Side-chain substitutions in a nanobody against a viral A-type inclusion protein

The target is the viral A-type inclusion protein from Bacteroidota, or possibly one domain of it.

Target sequence: MIKKILLPLFAFSLVMACNNEGKEEQDEQESKNEVAKTPVDSLYEEVMSGHDEVMPKMGKVRGAQARAKVLLDSISQLPLKAQEAVAGWKKDLESLVSELNNADFSMDKWMTEFKMDSAENDPGLRLKYLAGEKEKVMKVKDAVLGGLARADSLLKAKTAMQ

Starting nanobody, numbered sequentially along the chain: EVQLVESGGGLVQPGGSLRLSCAASGFTFKLYPMSWVRQAPGKGLEWVADISVSGKFIYYVDSVKGRFTISRDNAKKSLYLQMNSLRAEDTAVYYCARAVFSYSHFGKIDHRGQGTLVTVSS

Predicted structure:
């Protein structure tokens, strides 16, 4: 069982889409004659999995950016002594906003630059291209997940003091 | 030269079902995420459903969740939409669309077909 939040939807969709209800002969026969995945196909699926895992989390990134900015604005309205008392937290929030901005930018840049069909007629060049893109999308994934984890830590800790 | 040809539309009673198909040609279908979008009379385009290249990640607009099922067959270069429990508000021209990545969950489409009309009326 995959541990992803989407497991219930996949399980339900898998049951509903099992043999493409109505057991369409075209789909079933072509699936039955499926050619084994090439190394190119497998690597492409890894790259796409990286994208698909990160994409649903981008709303959380924007939410955390917004919450951190609201808190920074609130801090800026405090008397100077109160601002000094939370200077460390303010600096951490500024760093978090910068980190989340960079993660957001990295995802947008990768999506804009990725060429789905690059070198599709040259397996050697395509493997090299996809290997590079896998590394890039994994770095984007790490940045997104790391930023969200730090956001949870920084934003929940201060909320718990209320 | 990208071509997307929808079929399976028609007139159906409320509560009925239809299955839409889309035949793709002129590009390597398995490399692209795909979408269904629709346009109701006098309205703009509305995203309906999105499916990843592997078929493992699927998203729906809230108004069709639990009633519609998107699927694809990469070997047949085909995209499908099973529509159950149809309602009058589902009346629209439905378009098969090839997607590109964007921040919106249902970002830019770079090509769409001519559409197939679905009319839900008693």
């Amino acid at each position: 069982m995959i541990k992803k939040i989407l497991l219930p939807l996949f399980a339900f969709s898998l049951v509903m889409a099992c043999n493409n209800e109505g057991k369409e002969e075209q789909d079933e026969q072509e699936s039955k004659n499926e050619v084994a995945k090439t190394p190119v196909d497998s690597l492409y699926e890894e790259v796409m999995s990286g994208h698909d895992e990160v994409m649903p989390k981008m709303g959380k990134v924007r939410g955390a950016q917004a919450r951190a900015k609201v808190l920074l604005d609130s801090i800026s309205q405090l008397p100077l002594k109160a601002q000094e008392a939370v200077a460390g937290w303010k600096k951490d929030l500024e760093s978090l906003v910068s980190e989340l901005n960079n993660a957001d930018f990295s995802m947008d840049k990768w999506m804009t630059e990725f060429k789905m069909d690059s070198a599709e007629n040259d397996p050697g060049l395509r493997l090299k291209y996809l290997a590079g893109e896998k590394e890039k999308v994994m770095k984007v994934k790490d940045a997104v997940l790391g930023g969200l984890a730090r956001a949870d830590s920084l934003l929940k800790a201060k909320t718990a003091m209320q | 030269e990208v071509q997307l040809v929808e079929s399976g539309g028609g007139l159906v009673q409320p509560g009925g079902s239809l299955r839409l198909s889309c035949a793709a040609s002129g590009f390597t279908f398995k490399l692209y995420p795909m979408s269904w979008v629709r346009q109701a009379p006098g309205k703009g385009l509305e995203w309906v459903a999105d499916i990843s290249v592997s078929g493992k990640f699927i998203y729906y607009v809230d108004s069709v969740k639990g009633r519609f099922t998107i699927s694809r067959d990469n070997a047949k270069k085909s995209l499908y939409l099973q529509m159950n429990s149809l309602r009058a508000e589902d009346t629209a021209v439905y378009y098969c669309a090839r997607a590109v990545f964007s921040y919106s969950h249902f970002g830019k489409i770079d090509h769409r077909g001519q559409g197939t009309l679905v009319t839900v009326s008693s």

All structures and outcomes described here are computed predictions rather than measurements, and real binding may differ.

The first candidate carries T28→Y in the binder's CDR1, where the threonine makes a hydrogen bond to target E120. This variant probably binds far less strongly than its parent, the starting design. It cannot be placed on the target with confidence, so its contacts are unknown. Tyrosine also has a hydroxyl group, but holds it much farther from the backbone, on a ring that may not fit here. T28 stays.

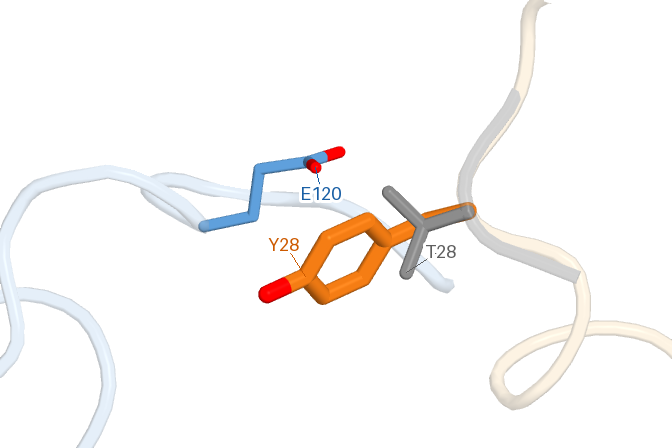
T28→Y laid onto the parent's pose near target E120, with the old side chain in gray, the new one in orange and the target in blue. Dashes in these pictures mark polar contacts in a single prediction; the text follows the consensus of the predictions, so the two can differ.

The next substitution is F57→Y in CDR2, whose phenylalanine rests against target D52. Its predicted effect is to boost binding. The binder shifts on the target, and Y57 still lies against D52. A plausible reason for the gain is that tyrosine keeps the flat ring while adding a polar tip better suited to an acidic neighbor, although no new hydrogen bond appears. This candidate becomes the parent.

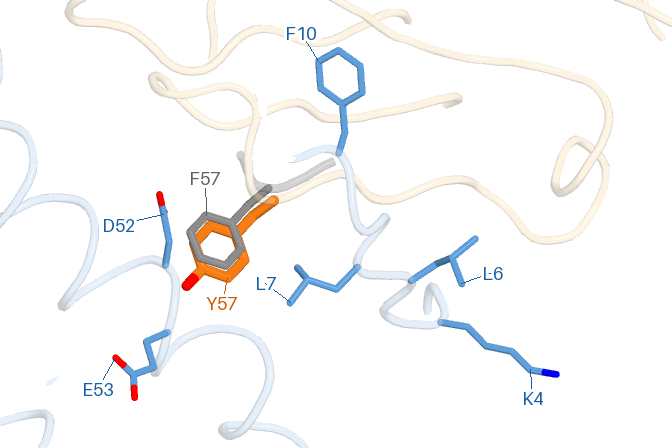
F57→Y with target D52 and E53, along with K4, L6, L7 and F10.

Y32→A/S52→T alters two loops. Binder Y32, in CDR1, packs against target M116 and hydrogen-bonds to D117, while binder S52, in CDR2, only grazes target D52. This form is expected to grip the target far less tightly, and no reliable arrangement of the complex emerges. Alanine has neither the ring nor the hydroxyl of tyrosine, which makes it the likelier cause, but the pair does not separate the two effects. Neither substitution is kept.

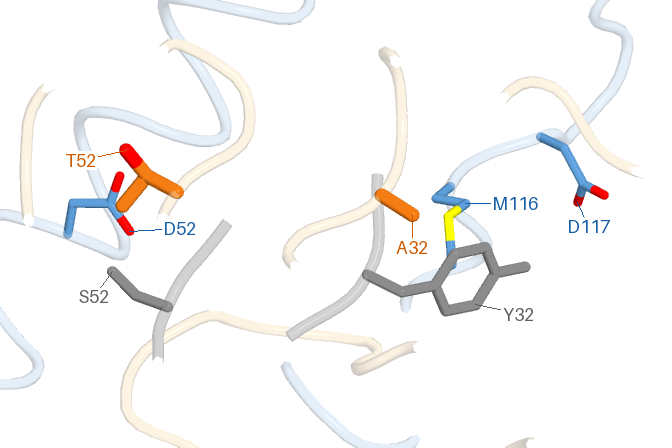
Y32→A/S52→T with target D52, M116 and D117.

D50→E lengthens an acidic CDR2 side chain that forms a salt bridge with target K3. Assuming the binder acquires it, the complex is predicted to be more stable. The binder settles differently, and E50 has no lasting contact with the target. The contacts do not explain the gain, though they suggest that the salt bridge is dispensable. The parent now carries both E50 and Y57.

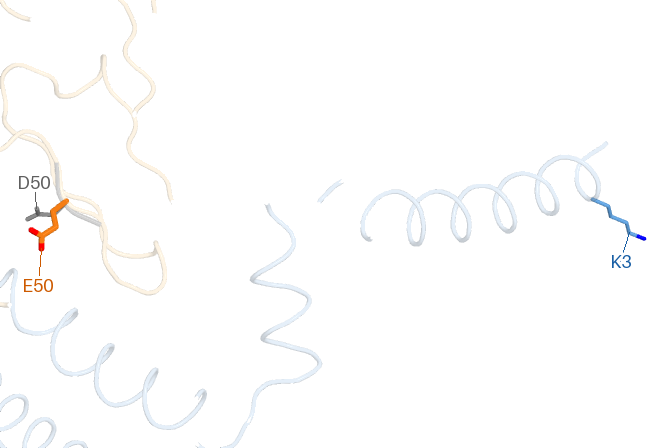
D50→E with target K3.

Y57→H/Y103→E replaces two binder tyrosines. Y57 lies against target D52. Y103, in CDR3, packs against target R62, D104, D108 and M111, with a hydrogen bond to D104 and a backbone hydrogen bond to R62. In the model, this pair seems unfavorable to binding when placed in the parent. In a shifted pose, H57 still meets D52, while E103 keeps the backbone bond and its contacts with D108 and M111 but loses D104. Its carboxylate sits close to that of D108, so repulsion may contribute, although the histidine could share the blame. The parent is unchanged.

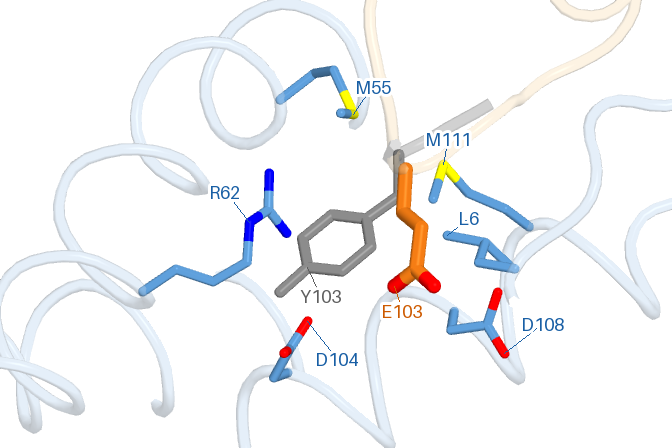
Y103→E, with the parent laid onto the new pose, among target residues including R62, D104, D108 and M111.

F101→W/Y103→Q changes the same tyrosine together with a CDR3 neighbor, F101, which sits among target M48, H51, W110, M111, F114 and M116. The prediction is reduced binding. The pose moves, and W101 reaches the same largely hydrophobic group, while Q103 touches only target D108. The larger indole thus finds no additional partner and may crowd the site, but its effect cannot be separated from that of the glutamine. Both are set aside.

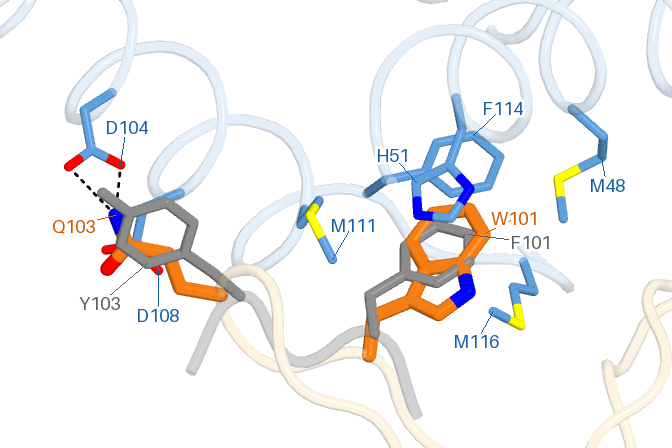
F101→W/Y103→Q with target M48, H51, D104, D108, M111, F114 and M116.

Y32→V changes only the CDR1 tyrosine that lies against target M116 and bonds to D117. The variant probably binds much less strongly, and the prediction gives it no trustworthy position on the target. Valine is hydrophobic, but it is short and its side chain cannot form a hydrogen bond. Taken with the earlier alanine candidate, this suggests that the site needs the reach of the ring, its hydroxyl, or both. Y32 is retained.

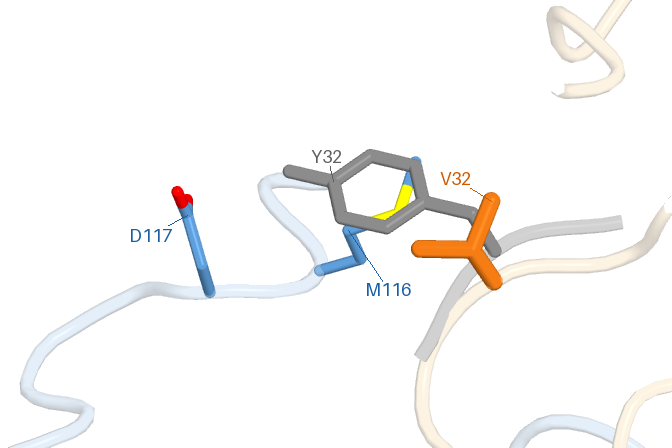
Y32→V with target M116 and D117.

In L31→I/S102→G, the CDR1 leucine packs against target Y44 and D117 and makes a backbone hydrogen bond to Y44, while the CDR3 serine just brushes target M55 and M111. What the pair does, by prediction, is leave binding about as it was. I31 preserves the leucine's contacts, as is reasonable for an isomer, and G102 only skims M111. As the pose adjusts, binder Y57 gains target P56, while binder Y103 loses its hold on target D104 and its packing against R62. These changes may offset one another or simply matter little. The parent stays.

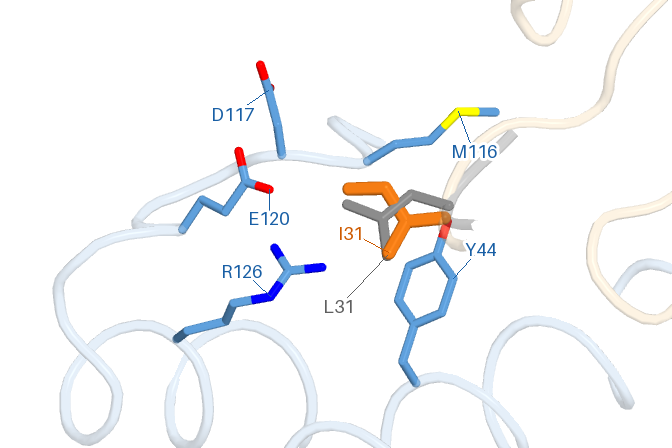
L31→I with target Y44, M116, D117, E120 and R126.

Y57→P puts proline in place of the CDR2 ring that rests on target D52. The proline form is expected to hold the target less tightly. P57 makes no persistent contact, and the binder moves so that its P33 meets target M48. The lost packing is a likely cause, and proline's restricted backbone may also distort the loop. The substitution is dropped.

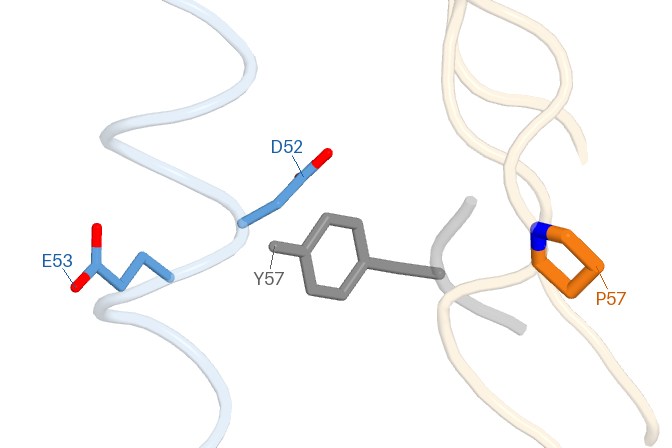
Y57→P with target D52 and E53.

Y57→R replaces the same ring beside target D52 with a positively charged side chain. If the binder takes this substitution, the modelled complex is less stable. In the altered pose, R57 packs against D52 and hydrogen-bonds to its backbone, but forms no salt bridge. A flexible arginine may cost more to hold in place than a rigid ring, with no charge pairing to repay it. Y57 remains.

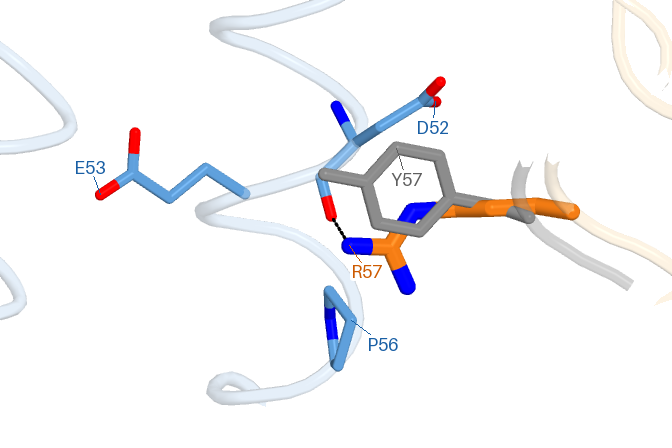
Y57→R with target D52, E53 and P56.

Y103→T shortens the CDR3 residue that spans target R62, D104, D108 and M111. Placed in the parent, it seems of little consequence for predicted binding. The pose shifts, and T103 keeps only the backbone hydrogen bond to R62 and packing against D108. The tyrosine's broad contacts therefore appear to contribute less than their extent implies. By inference, the earlier glutamate and glutamine candidates suffer from the side chains introduced, or from their partner substitutions, more than from loss of this ring. With no clear gain, the parent keeps Y103.

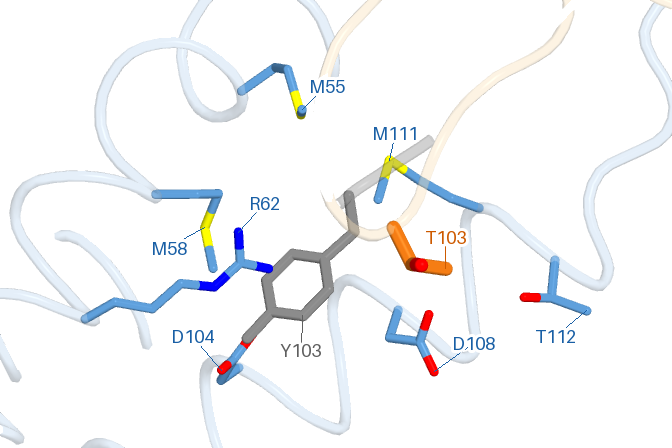
Y103→T with target M55, M58, R62, D104, D108, M111 and T112.

T28→F exchanges the CDR1 threonine that hydrogen-bonds to target E120 for a nonpolar ring. Here the prediction is greatly reduced binding, with no dependable pose to inspect. Phenylalanine and tyrosine fare alike, which suggests that this position needs a small polar side chain and tolerates aromatic bulk poorly, with or without a hydroxyl. The threonine is kept.

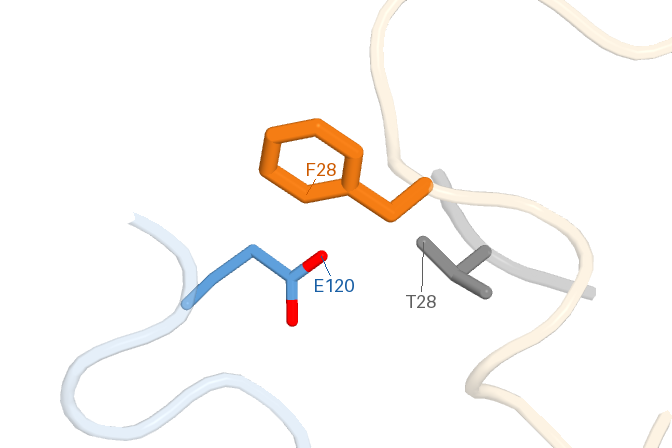
T28→F with target E120.

Y57→R/S102→V alters both the CDR2 tyrosine on target D52 and the CDR3 serine at the fringe of target M55 and M111. This variant is predicted to bind far less strongly. R57 and V102 both lie against D52, and the binder repositions, bringing its Y103 onto target M55 and P56. Meanwhile binder Y32 loses its hydrogen bond to target D117, and binder P33 and F101 both leave target M116. Since the arginine alone costs less, the branched valine probably adds to the damage, perhaps by tilting the binder away from that target loop. Neither is carried forward.

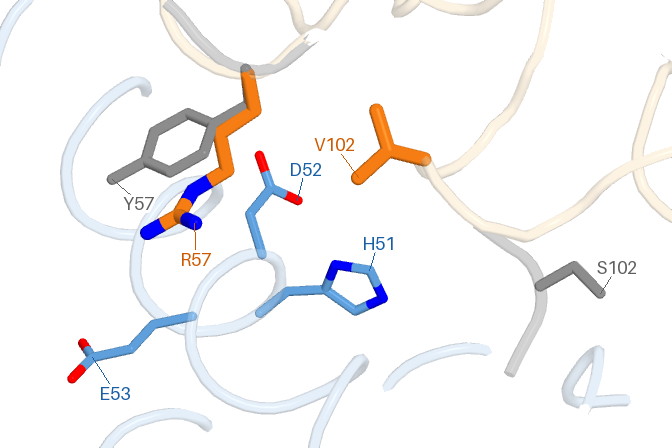
Y57→R/S102→V, with the parent laid onto the new pose, beside target H51, D52 and E53.

S52→R/S102→Y enlarges two binder serines that make only glancing contact, the first with target D52 and the second with target M55 and M111. The computed effect is to reduce binding sharply. Yet binder R52 packs against target D52, forms a salt bridge with it and hydrogen-bonds to H51. Binder Y102 remains at the margin, and Y103 gains target M55. These contacts do not account for the loss. The cost of stripping water from charged groups, or of fitting two large residues into the loops, may outweigh them. The parent stands.

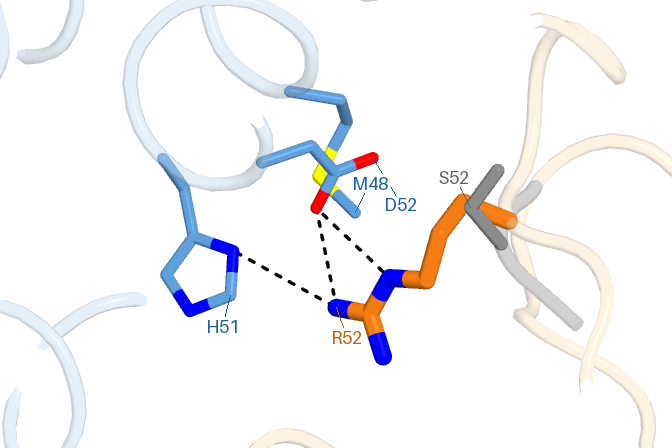
Binder S52→R with target M48, H51 and D52.

S52→M/F101→L changes the CDR2 serine that grazes target D52 and the CDR3 phenylalanine lodged among target M48, H51, W110, M111, F114 and M116. This form is predicted to grip the target more tightly. Binder M52 packs against target D52, and L101 keeps M48, H51, W110 and M111 while giving up F114 and M116. In the shifted pose, binder Y57 reaches target P56, and binder Y103 gains target M55 and a hydrogen bond to R62, though it no longer packs against D104. Methionine may fill spare room without adding charge, and leucine may let the loops settle more closely, but neither can be credited alone. Both enter the parent.

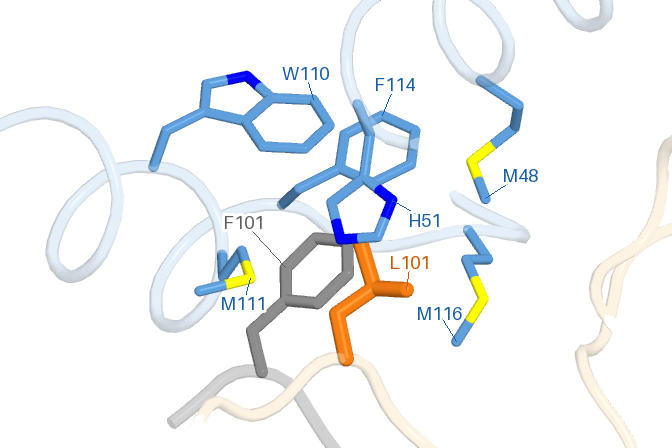
F101→L with target M48, H51, W110, M111, F114 and M116.

V53→M/G107→Y replaces a CDR2 valine that sits against target M48 and a CDR3 glycine with no regular target contact. Should the binder acquire both, the complex is expected to be far less stable, and its geometry cannot be confidently predicted. Methionine may be too long for the space beside M48, or CDR3 may need the backbone freedom of glycine. The pair leaves both possibilities open and is not adopted.

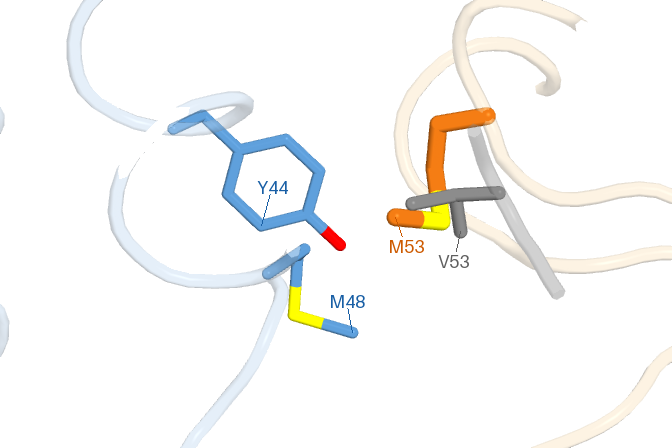
V53→M with target Y44 and M48.

The best design of the series carries D50→E/S52→M/F57→Y/F101→L. Its predicted binding is far better than that of the start, and its interface is modelled with confidence.

Final sequence: EVQLVESGGGLVQPGGSLRLSCAASGFTFKLYPMSWVRQAPGKGLEWVAEIMVSGKYIYYVDSVKGRFTISRDNAKKSLYLQMNSLRAEDTAVYYCARAVLSYSHFGKIDHRGQGTLVTVSS

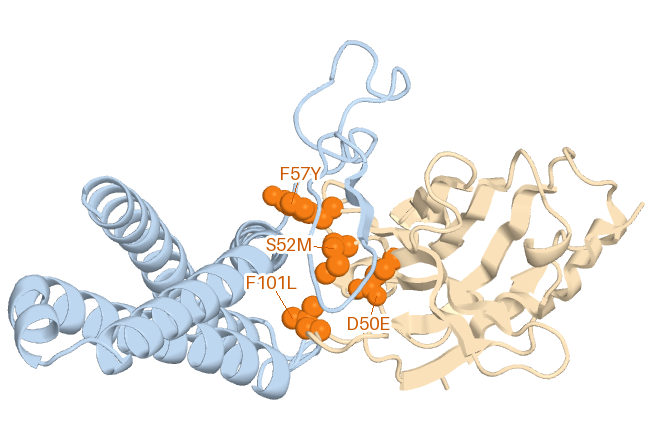
The final complex, with the target in pale blue, the binder in pale orange and the side chains that differ from the start as orange spheres.

Against this target, the predictions favor a CDR1 with a small hydrogen-bonding residue at 28, for target E120, and tyrosine at 32, for target M116 and D117. Single substitutions at these two positions are the most costly. Around them, binder K30 pairs with target D41, P33 rests on target M116, and position 31 appears to accept leucine or isoleucine against target Y44.

In the other loops, the predictions favor a moderately sized hydrophobic residue at binder 101, facing target M48, H51, W110 and M111, with leucine doing best in the company of methionine at binder 52. Binder V53 and Y59 add packing against target M48 and F12, respectively. Tyrosine is preferred at binder 57, over target D52 and P56, and glutamate at binder 50, for reasons the contacts leave unclear. Binder 103 touches much of the target as tyrosine, yet threonine serves about as well.

The predictions disfavor aromatic rings at binder 28, short aliphatic residues at 32, and proline or arginine at 57. Less certainly, because the evidence comes from paired substitutions, they also argue against arginine at 52, tryptophan at 101, glutamate or glutamine at 103, and added bulk at 53, 102 or 107. Although target D52 is acidic, the favored designs meet it with uncharged side chains that pack against it.